Changes to an antibody Fv against a chorismate mutase domain-containing protein

The target is a chorismate mutase domain-containing protein from Mycoplasmatota: MQEIAQLRQSIDEIDKELQRLFIARMETVRSIADVKIAHDLSVYDRERELQVIAANLSRIAGSPYADYYKTFLETVMLLSKEYQKSIVRSAL

The starting Fv, with each chain numbered sequentially: VH: EVQLQQSGAELVRPGASVKLSCKASGYTFTRYYMHWVKQTPVHGLEWIGAIDPEDGDPVYNQKFKGKATLTADISSTTAYMELRSLTSEDSAVYFCISTIFSEMSAYWGQGTTLTVSS VL: DIVMTQSPSSLAVSAGEKVTLSCKSSQSLLLSNSKRNLLAWYQQKPGLSPTLLIYWASTRASGVPDRFTGSGSGTDFTLTITSVQAEDLAVYYCKQSLNSQTFGGGTKLEIK

Modelled complex:
Amino acid sequence: MQEIAQLRQSIDEIDKELQRLFIARMETVRSIADVKIAHDLSVYDRERELQVIAANLSRIAGSPYADYYKTFLETVMLLSKEYQKSIVRSAL
Amino acid sequence: EVQLQQSGAELVRPGASVKLSCKASGYTFTRYYMHWVKQTPVHGLEWIGAIDPEDGDPVYNQKFKGKATLTADISSTTAYMELRSLTSEDSAVYFCISTIFSEMSAYWGQGTTLTVSS
Amino acid sequence: DIVMTQSPSSLAVSAGEKVTLSCKSSQSLLLSNSKRNLLAWYQQKPGLSPTLLIYWASTRASGVPDRFTGSGSGTDFTLTITSVQAEDLAVYYCKQSLNSQTFGGGTKLEIK
Repeated sequence: MQEIAQLRQSIDEIDKELQRLFIARMETVRSIADVKIAHDLSVYDRERELQVIAANLSRIAGSPYADYYKTFLETVMLLSKEYQKSIVRSAL
Repeated sequence: EVQLQQSGAELVRPGASVKLSCKASGYTFTRYYMHWVKQTPVHGLEWIGAIDPEDGDPVYNQKFKGKATLTADISSTTAYMELRSLTSEDSAVYFCISTIFSEMSAYWGQGTTLTVSS
Repeated sequence: DIVMTQSPSSLAVSAGEKVTLSCKSSQSLLLSNSKRNLLAWYQQKPGLSPTLLIYWASTRASGVPDRFTGSGSGTDFTLTITSVQAEDLAVYYCKQSLNSQTFGGGTKLEIK
């Protein structure tokens, strides 16, 4: 019973760091969108997206969590693209 | 070599619709917005709208909402603009444009002359 | 909408002279994160499609001669042509791309 409570506290601390990093990532995504506006670029770059996925998965090759992380990364990238699209579209 | 090849001149009657095309080659069609512009002697250059060819999402100048419809076909690397309910006010030269900053250039199609005559 | 105002509407000069064309926007064109002004200049020679001369207010497009210089920031922009040549006969347009796209009314340049 108390072991689960201590592990949940550890997860709570990890979640605080995940939140901080997610916000930092989204602020960087905002800056990327501004560059795309300046260059009249589509939000979408399929070749780059595949490169990012491959690079991230190679760093954790052999982890039992690799497939879970791939789904997480794809979700984060989807949210990034949606946020960028809203910014780029409003500037058109 | 980057090229935007537009469809030929159109002579149409008022009330009809017309669909203009812009064939892109020499660059990655889905990486850049395709813009459309109207030119008349009276109003000069007017931006009609743009389309993201990857997802087919158009954005329109408010003046042209309901008049113009922008689409794109990835497989043929061709953008389209349909103009509906044509009037003499729609007589103009229409251009498609893509700006490709990796080449430090903007590419304009050669223009399509539309004449709406009764 | 961002209104773009060009002046003069037309002018005529002799070959070799310097010309200065003005373009003013109703709002700042400075994109804060990139520090770029989203202002372009186009040249349209008679019977032809426009061609890009200057983008980001001061960057010359590929193949554009050094006699074309873009300057300005925020709301006030200038295209300068030093030593005008006969081939520079054209209408010159400015365009903003910060919010939608808006062209100026153009400046017609004639060579005496």

Nothing was measured in a lab, so every structure and outcome here is a computed prediction.

Step 1. Heavy E54Y changed a CDR-H2 glutamate that lay against target Tyr44. With it, the predicted association with the target seemed to improve, and this became the current lead. The tyrosine also contacted Tyr44, while heavy Arg31 gained a hydrogen bond to the target Ser42 backbone and heavy Asp52 lost touch with Tyr44. An aromatic ring probably made a better neighbor for Tyr44 than a carboxylate.

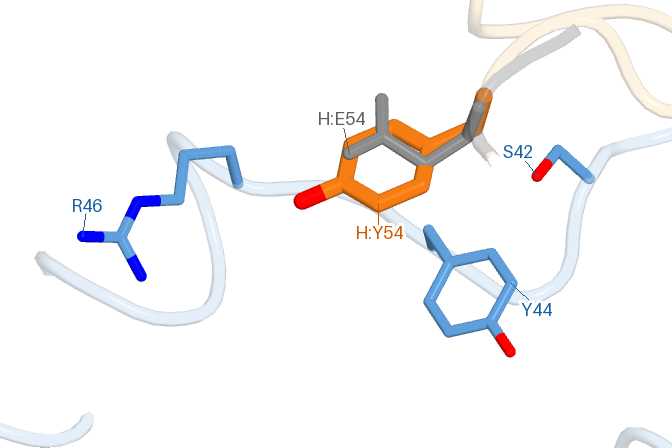
Heavy E54Y, with the old side chain in gray, the new one in orange and target Ser42, Tyr44 and Arg46 in blue. Here and below, any dashes link polar atoms that lie close in one sampled model; the text follows the consensus of the predictions, so the two can differ.

Step 2. Heavy T30I came with light S32R and L38F. Heavy Thr30 had grazed target Ser42, light Ser32 had no steady contact, and light Leu38 had rested on target Ala38. The set probably impaired binding severely. No reliable pose emerged, so although crowding by the larger side chains was plausible, none could be singled out.

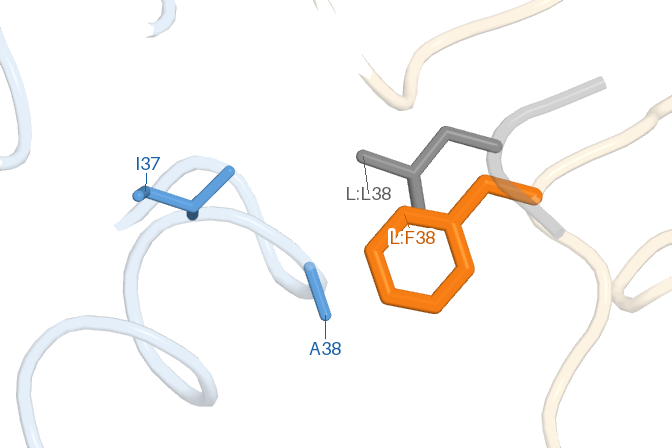
Light L38F beside target Ile37 and Ala38.

Step 3. Heavy V59D replaced a CDR-H2 valine that sat against target Arg89 and Leu92. The predicted binding verdict was strongly unfavorable, and the Fv could not be placed with confidence. An aspartate near an arginine can look attractive, but the valine likely supplied a nonpolar surface for Leu92 and the arginine's carbon chain, where a charge would be costly to bury.

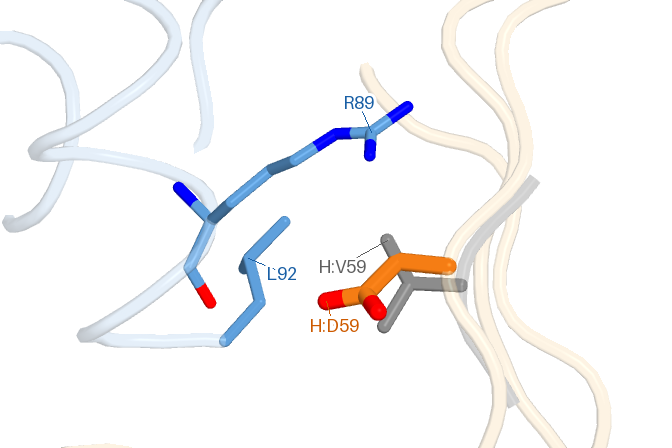
Heavy V59D with target Arg89 and Leu92.

Step 4. Heavy Y54R swapped out the ring next to target Tyr44. The modelled association seemed to deteriorate sharply, leaving no dependable pose. Since glutamate had been workable here, losing the ring was unlikely to be the whole story. The positive charge may have been unwelcome near target Arg46.

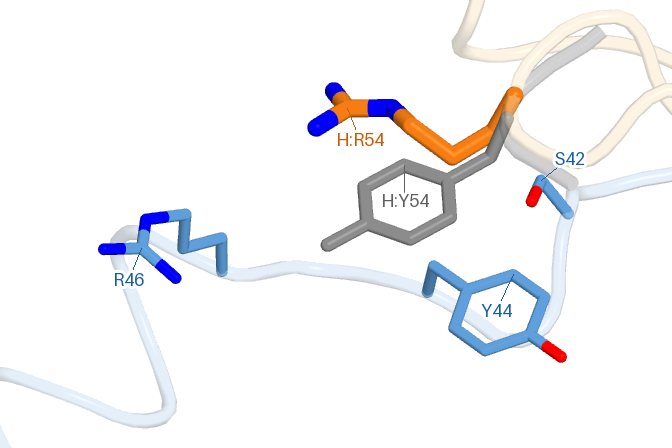
Heavy Y54R among target Ser42, Tyr44 and Arg46.

Step 5. Heavy R31K, Y33T and D52T were made together. Arg31 had hydrogen-bonded to the backbone of target Ser42 and Tyr44 and formed a salt bridge with Asp45. Tyr33 had touched target Asp40, Leu41, Ser42, Val88 and Leu92, and Asp52 had bonded to target Ser42 and paired with Lys85. The combination probably weakened binding greatly, and no convincing complex formed. Lysine preserved the charge at 31, but the threonines gave up a broad ring and an acid, so several losses could have contributed.

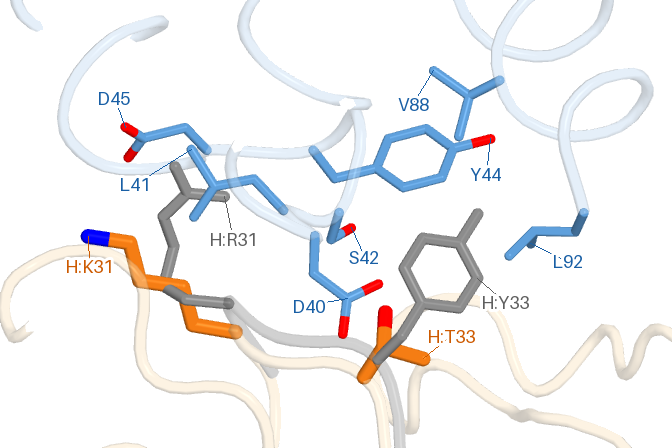
Heavy Y33T and R31K laid onto the earlier design's pose, with target Asp40, Leu41, Ser42, Tyr44, Asp45, Val88 and Leu92.

Step 6. Heavy T99N altered a CDR-H3 threonine that only brushed target His39 and Asp40. The predicted verdict was favorable, and the change was carried into the current lead. The asparagine settled against Asp40 and hydrogen-bonded to it. Its amide reaches farther than a threonine hydroxyl, which probably turned a near miss into a useful bond.

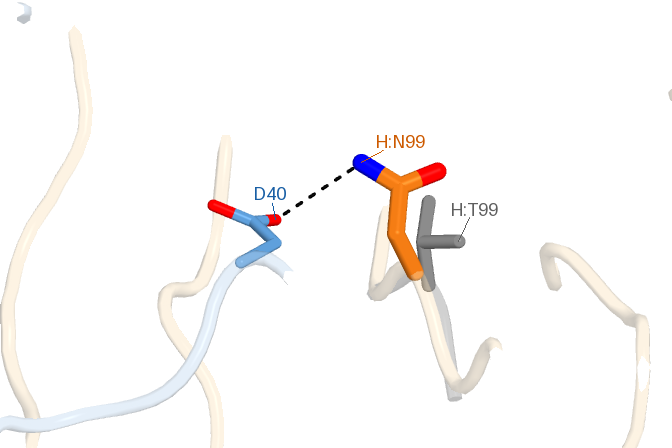
Heavy T99N next to target Asp40.

Step 7. Heavy Y32A trimmed a CDR-H1 tyrosine that leaned on target Leu41. With this change, the computed association seemed to deteriorate badly, and the pose became uncertain. A methyl group likely could not cover the leucine as the ring had, and the ring may also have supported its own loop.

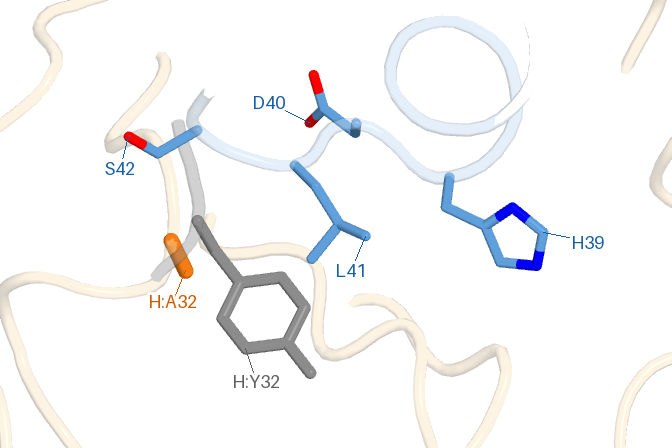
Heavy Y32A laid onto the earlier design's pose, near target His39, Asp40, Leu41 and Ser42.

Step 8. Heavy R31D and N99F were combined with light N99T. Heavy Arg31 had engaged target Ser42, Tyr44 and Asp45, heavy Asn99 had bonded to target Asp40, and light Asn99 had skimmed target Ser90, Ala91 and Leu92. Together they probably impaired binding a great deal. Heavy Asp31 kept only the backbone-to-backbone bond with Ser42, heavy Phe99 touched Asp40 without bonding, and heavy Tyr33 came away from Ser42. Light Thr99 gained a bond to the Ser90 backbone. Stripping polar partners from both target aspartates likely outweighed that gain.

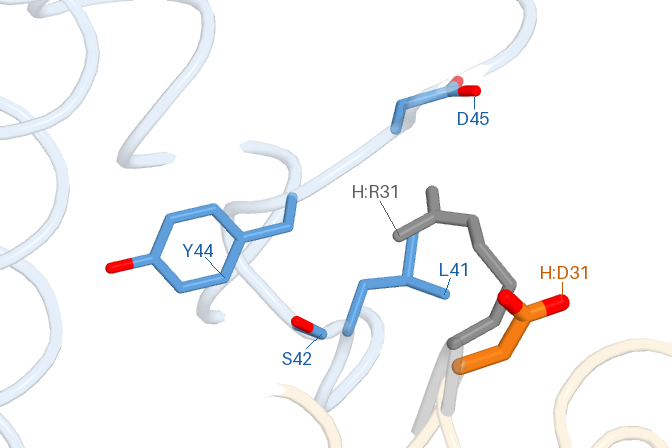
Heavy R31D with target Leu41, Ser42, Tyr44 and Asp45.

Step 9. Heavy T30S and E103S came with light L31A. Heavy Thr30 had been at the fringe of target Ser42, heavy Glu103 had no lasting contact, and light Leu31 had lain across target Asp34 and Ile37. The predicted verdict was unfavorable. The serines stayed as uninvolved as their predecessors, but the alanine lost hold of the target, and heavy Asp52 sat less snugly on Ser42. The missing leucine surface was the likeliest cause, though it was not tested alone.

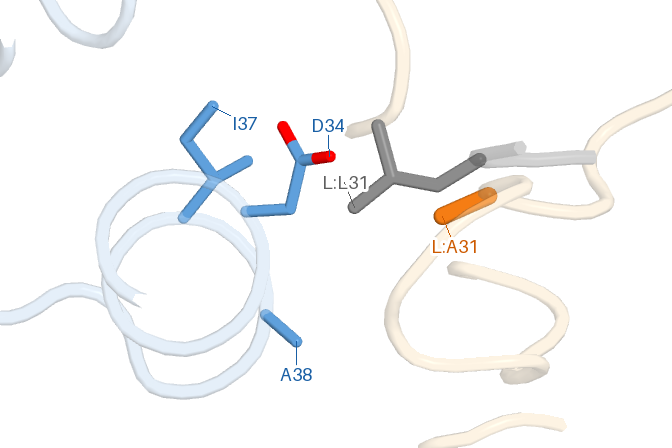
Light L31A facing target Asp34, Ile37 and Ala38.

Step 10. Heavy F101Y was joined by light S34A and S100G. Heavy Phe101 had rested on target His39, light Ser34 had scarcely reached target Asp34, and light Ser100 had bonded to the backbone of target Ala91 and Leu92. The modelled association seemed to improve, and all three entered the current lead. Heavy Tyr101 stayed on His39, light Ala34 closed in on Asp34, and light Arg36 now met target Ala38. Light Gly100 kept the Ala91 bond but not those to Leu92, which heavy Trp47 also stopped touching. A closer CDR-L1 fit may have helped, but no single change could be credited.

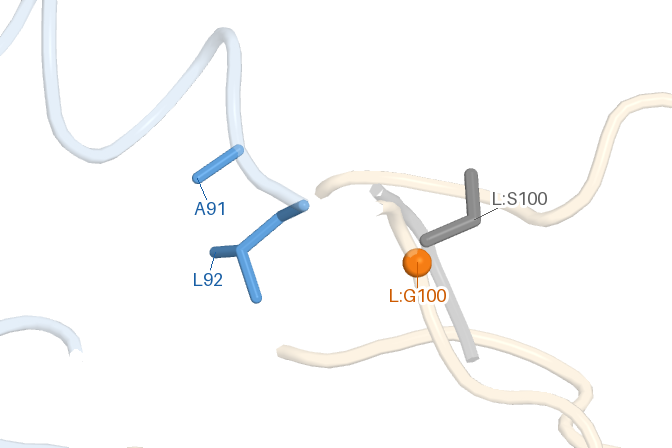
Light S100G beside target Ala91 and Leu92.

Step 11. Heavy P58Q replaced a CDR-H2 proline whose backbone hydrogen-bonded to target Arg89. It probably impaired binding. That bond survived, but heavy Tyr33 lost its backbone bond to target Asp40, and heavy Asp52 eased away from Ser42. The proline's rigidity may have been keeping nearby residues in position.

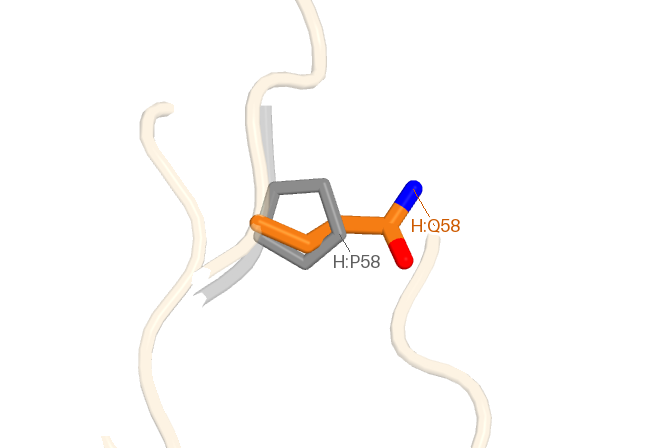
Heavy P58Q, with no target residue close enough to draw.

Step 12. Heavy R31V, Y33G and Y54K affected the arginine paired with target Asp45, the tyrosine spanning target Asp40 to Ser42 plus Val88 and Leu92, and the ring on target Tyr44. The predicted verdict was very unfavorable, with no credible pose. Removing a salt bridge, deleting a central ring and again putting a positive charge at 54 could each have been responsible.

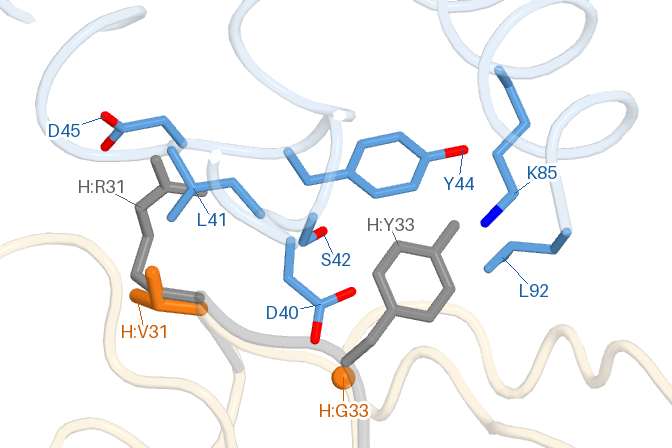
Heavy Y33G and R31V laid onto the earlier design's pose, with target Asp40, Leu41, Ser42, Tyr44, Asp45, Lys85 and Leu92.

Step 13. Light N33G removed a CDR-L1 side chain that touched and hydrogen-bonded to target Asp34. The computed association seemed to hold, and the current lead stayed as it was. Glycine bonded to Asp34 through its backbone, which probably made up for the missing amide.

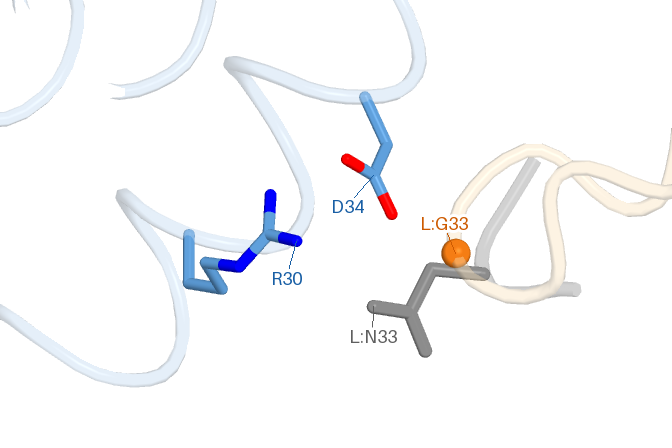
Light N33G near target Arg30 and Asp34.

Step 14. Heavy D52S changed the aspartate that nestled against target Ser42, bonded to it and formed a salt bridge with target Lys85. It probably impaired binding severely. Serine kept the hydrogen bond but lost the salt bridge, and heavy Arg31 lost some of its hold on target Ser42, Tyr44 and Asp45. The charge appeared to matter, perhaps also for seating the neighboring CDR-H1.

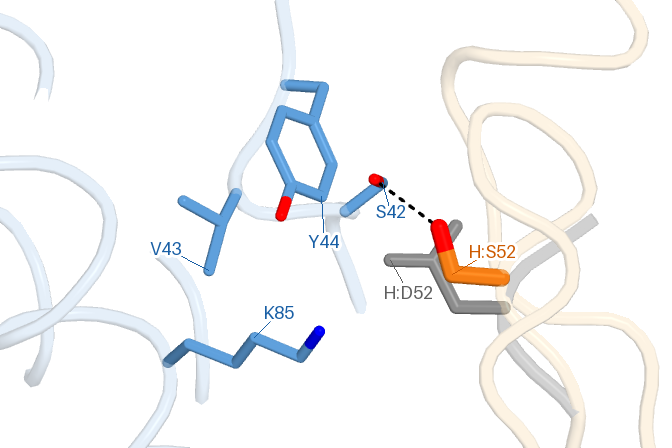
Heavy D52S with target Ser42, Val43, Tyr44 and Lys85.

Step 15. Heavy Y54F and Y101F were made with light L38Y, at positions touching target Tyr44, His39 and Ala38, respectively. The predicted verdict was strongly unfavorable. Each new residue kept its partner, but light Leu31 lost target Asp34 and Ile37, and heavy Asp52 loosened against Ser42. A bulky ring at light 38 may have displaced CDR-L1, which would also fit step 2, although the missing heavy-chain hydroxyls could not be ruled out.

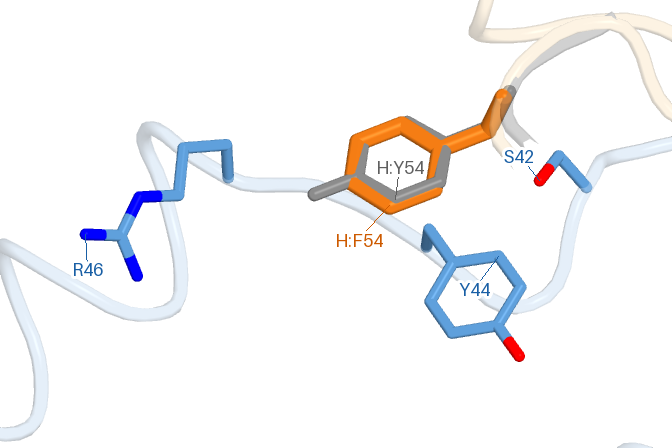
Heavy Y54F beside target Ser42, Tyr44 and Arg46.

Step 16. Heavy P58T revisited the proline whose backbone bonded to target Arg89. The modelled association seemed to deteriorate. The bond again remained, while heavy Asp52 and Asp57 lay less closely on target Ser42 and Lys85, respectively. As with glutamine, this suggested that proline's value lay in shaping CDR-H2.

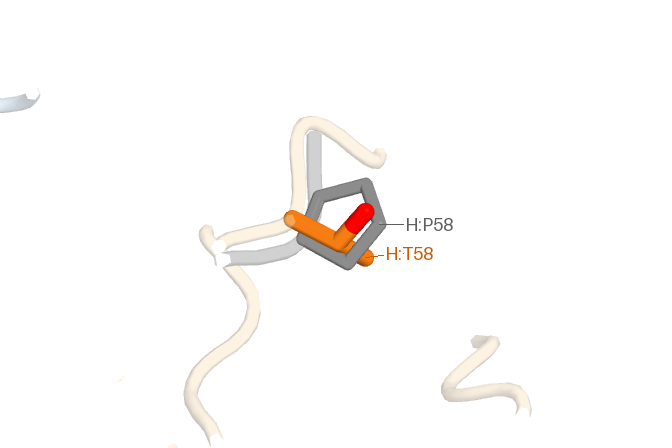
Heavy P58T, with no target residue within drawing range.

Step 17. Light L98Y changed a CDR-L3 leucine in only glancing contact with target Ala91. It probably made no difference to binding and was not kept. The tyrosine hardly reached Ala91 either, so the position likely lay too far out for the ring to matter.

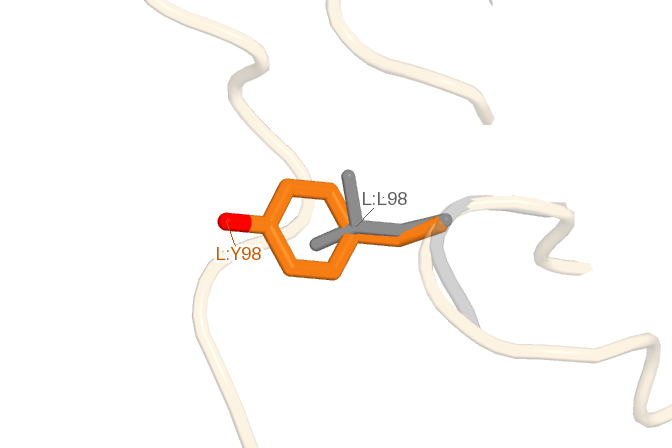
Light L98Y, with no target residue near enough to show.

Step 18. Heavy D55E lengthened an aspartate that touched and hydrogen-bonded to target Tyr44 and paired with target Lys85. The predicted verdict was markedly unfavorable. Glutamate kept those interactions, but heavy Asp52 lost its salt bridge to Lys85, heavy Asp57 packed less well on target Arg89, and heavy Tyr33 lost its backbone bond to Asp40. The extra methylene probably upset a tightly spaced cluster of charges.

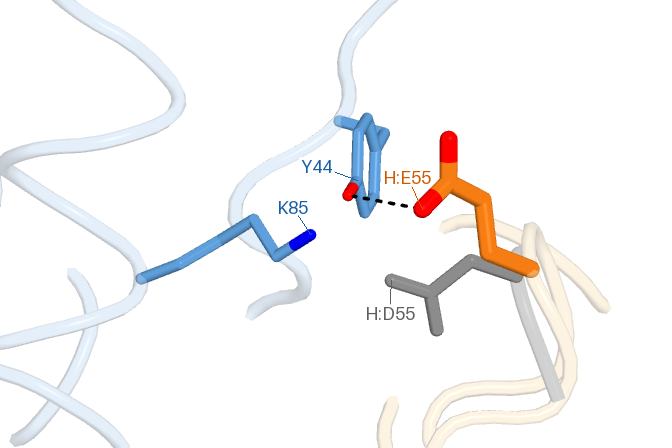
Heavy D55E with target Tyr44 and Lys85.

The best design overall came from step 10 and carried heavy E54Y, T99N and F101Y with light S34A and S100G. It was predicted to bind far better than the starting Fv, though its modelled interface was only moderately confident.

Its sequence was: VH: EVQLQQSGAELVRPGASVKLSCKASGYTFTRYYMHWVKQTPVHGLEWIGAIDPYDGDPVYNQKFKGKATLTADISSTTAYMELRSLTSEDSAVYFCISNIYSEMSAYWGQGTTLTVSS VL: DIVMTQSPSSLAVSAGEKVTLSCKSSQSLLLSNAKRNLLAWYQQKPGLSPTLLIYWASTRASGVPDRFTGSGSGTDFTLTITSVQAEDLAVYYCKQSLNGQTFGGGTKLEIK

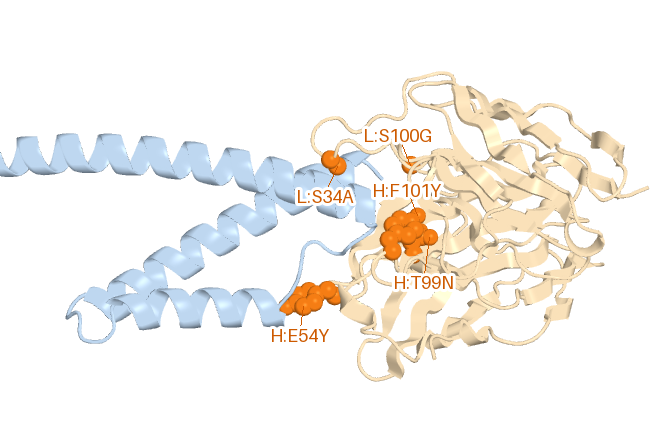
The whole final complex, with the target in pale blue, the binder in pale orange and the side chains that differ from the start as orange spheres.

For this target, the predictions favored a heavy chain that gripped both the Asp40 to Asp45 loop and the helix bearing Lys85 and Arg89. On the loop, they favored a ring at heavy 32 over Leu41, a hydrogen-bonding asparagine at heavy 99 for Asp40, and tyrosine at heavy 54 against Tyr44. Heavy Arg31 and Tyr33 also looked worth keeping, though they were only changed in groups. On the helix side, they favored short acids at heavy 52 and 55 for Lys85, a rigid proline at heavy 58, and nonpolar valine at heavy 59 against Arg89 and Leu92.

More tentatively, they favored leucines at light 31 and 38 against target Ile37 and Ala38, while light 33 and 98 tolerated the changes tried. They argued against a positive charge at heavy 54, an acid at heavy 59, shrinking the CDR-H1 rings, and neutralizing or lengthening the acids around Lys85.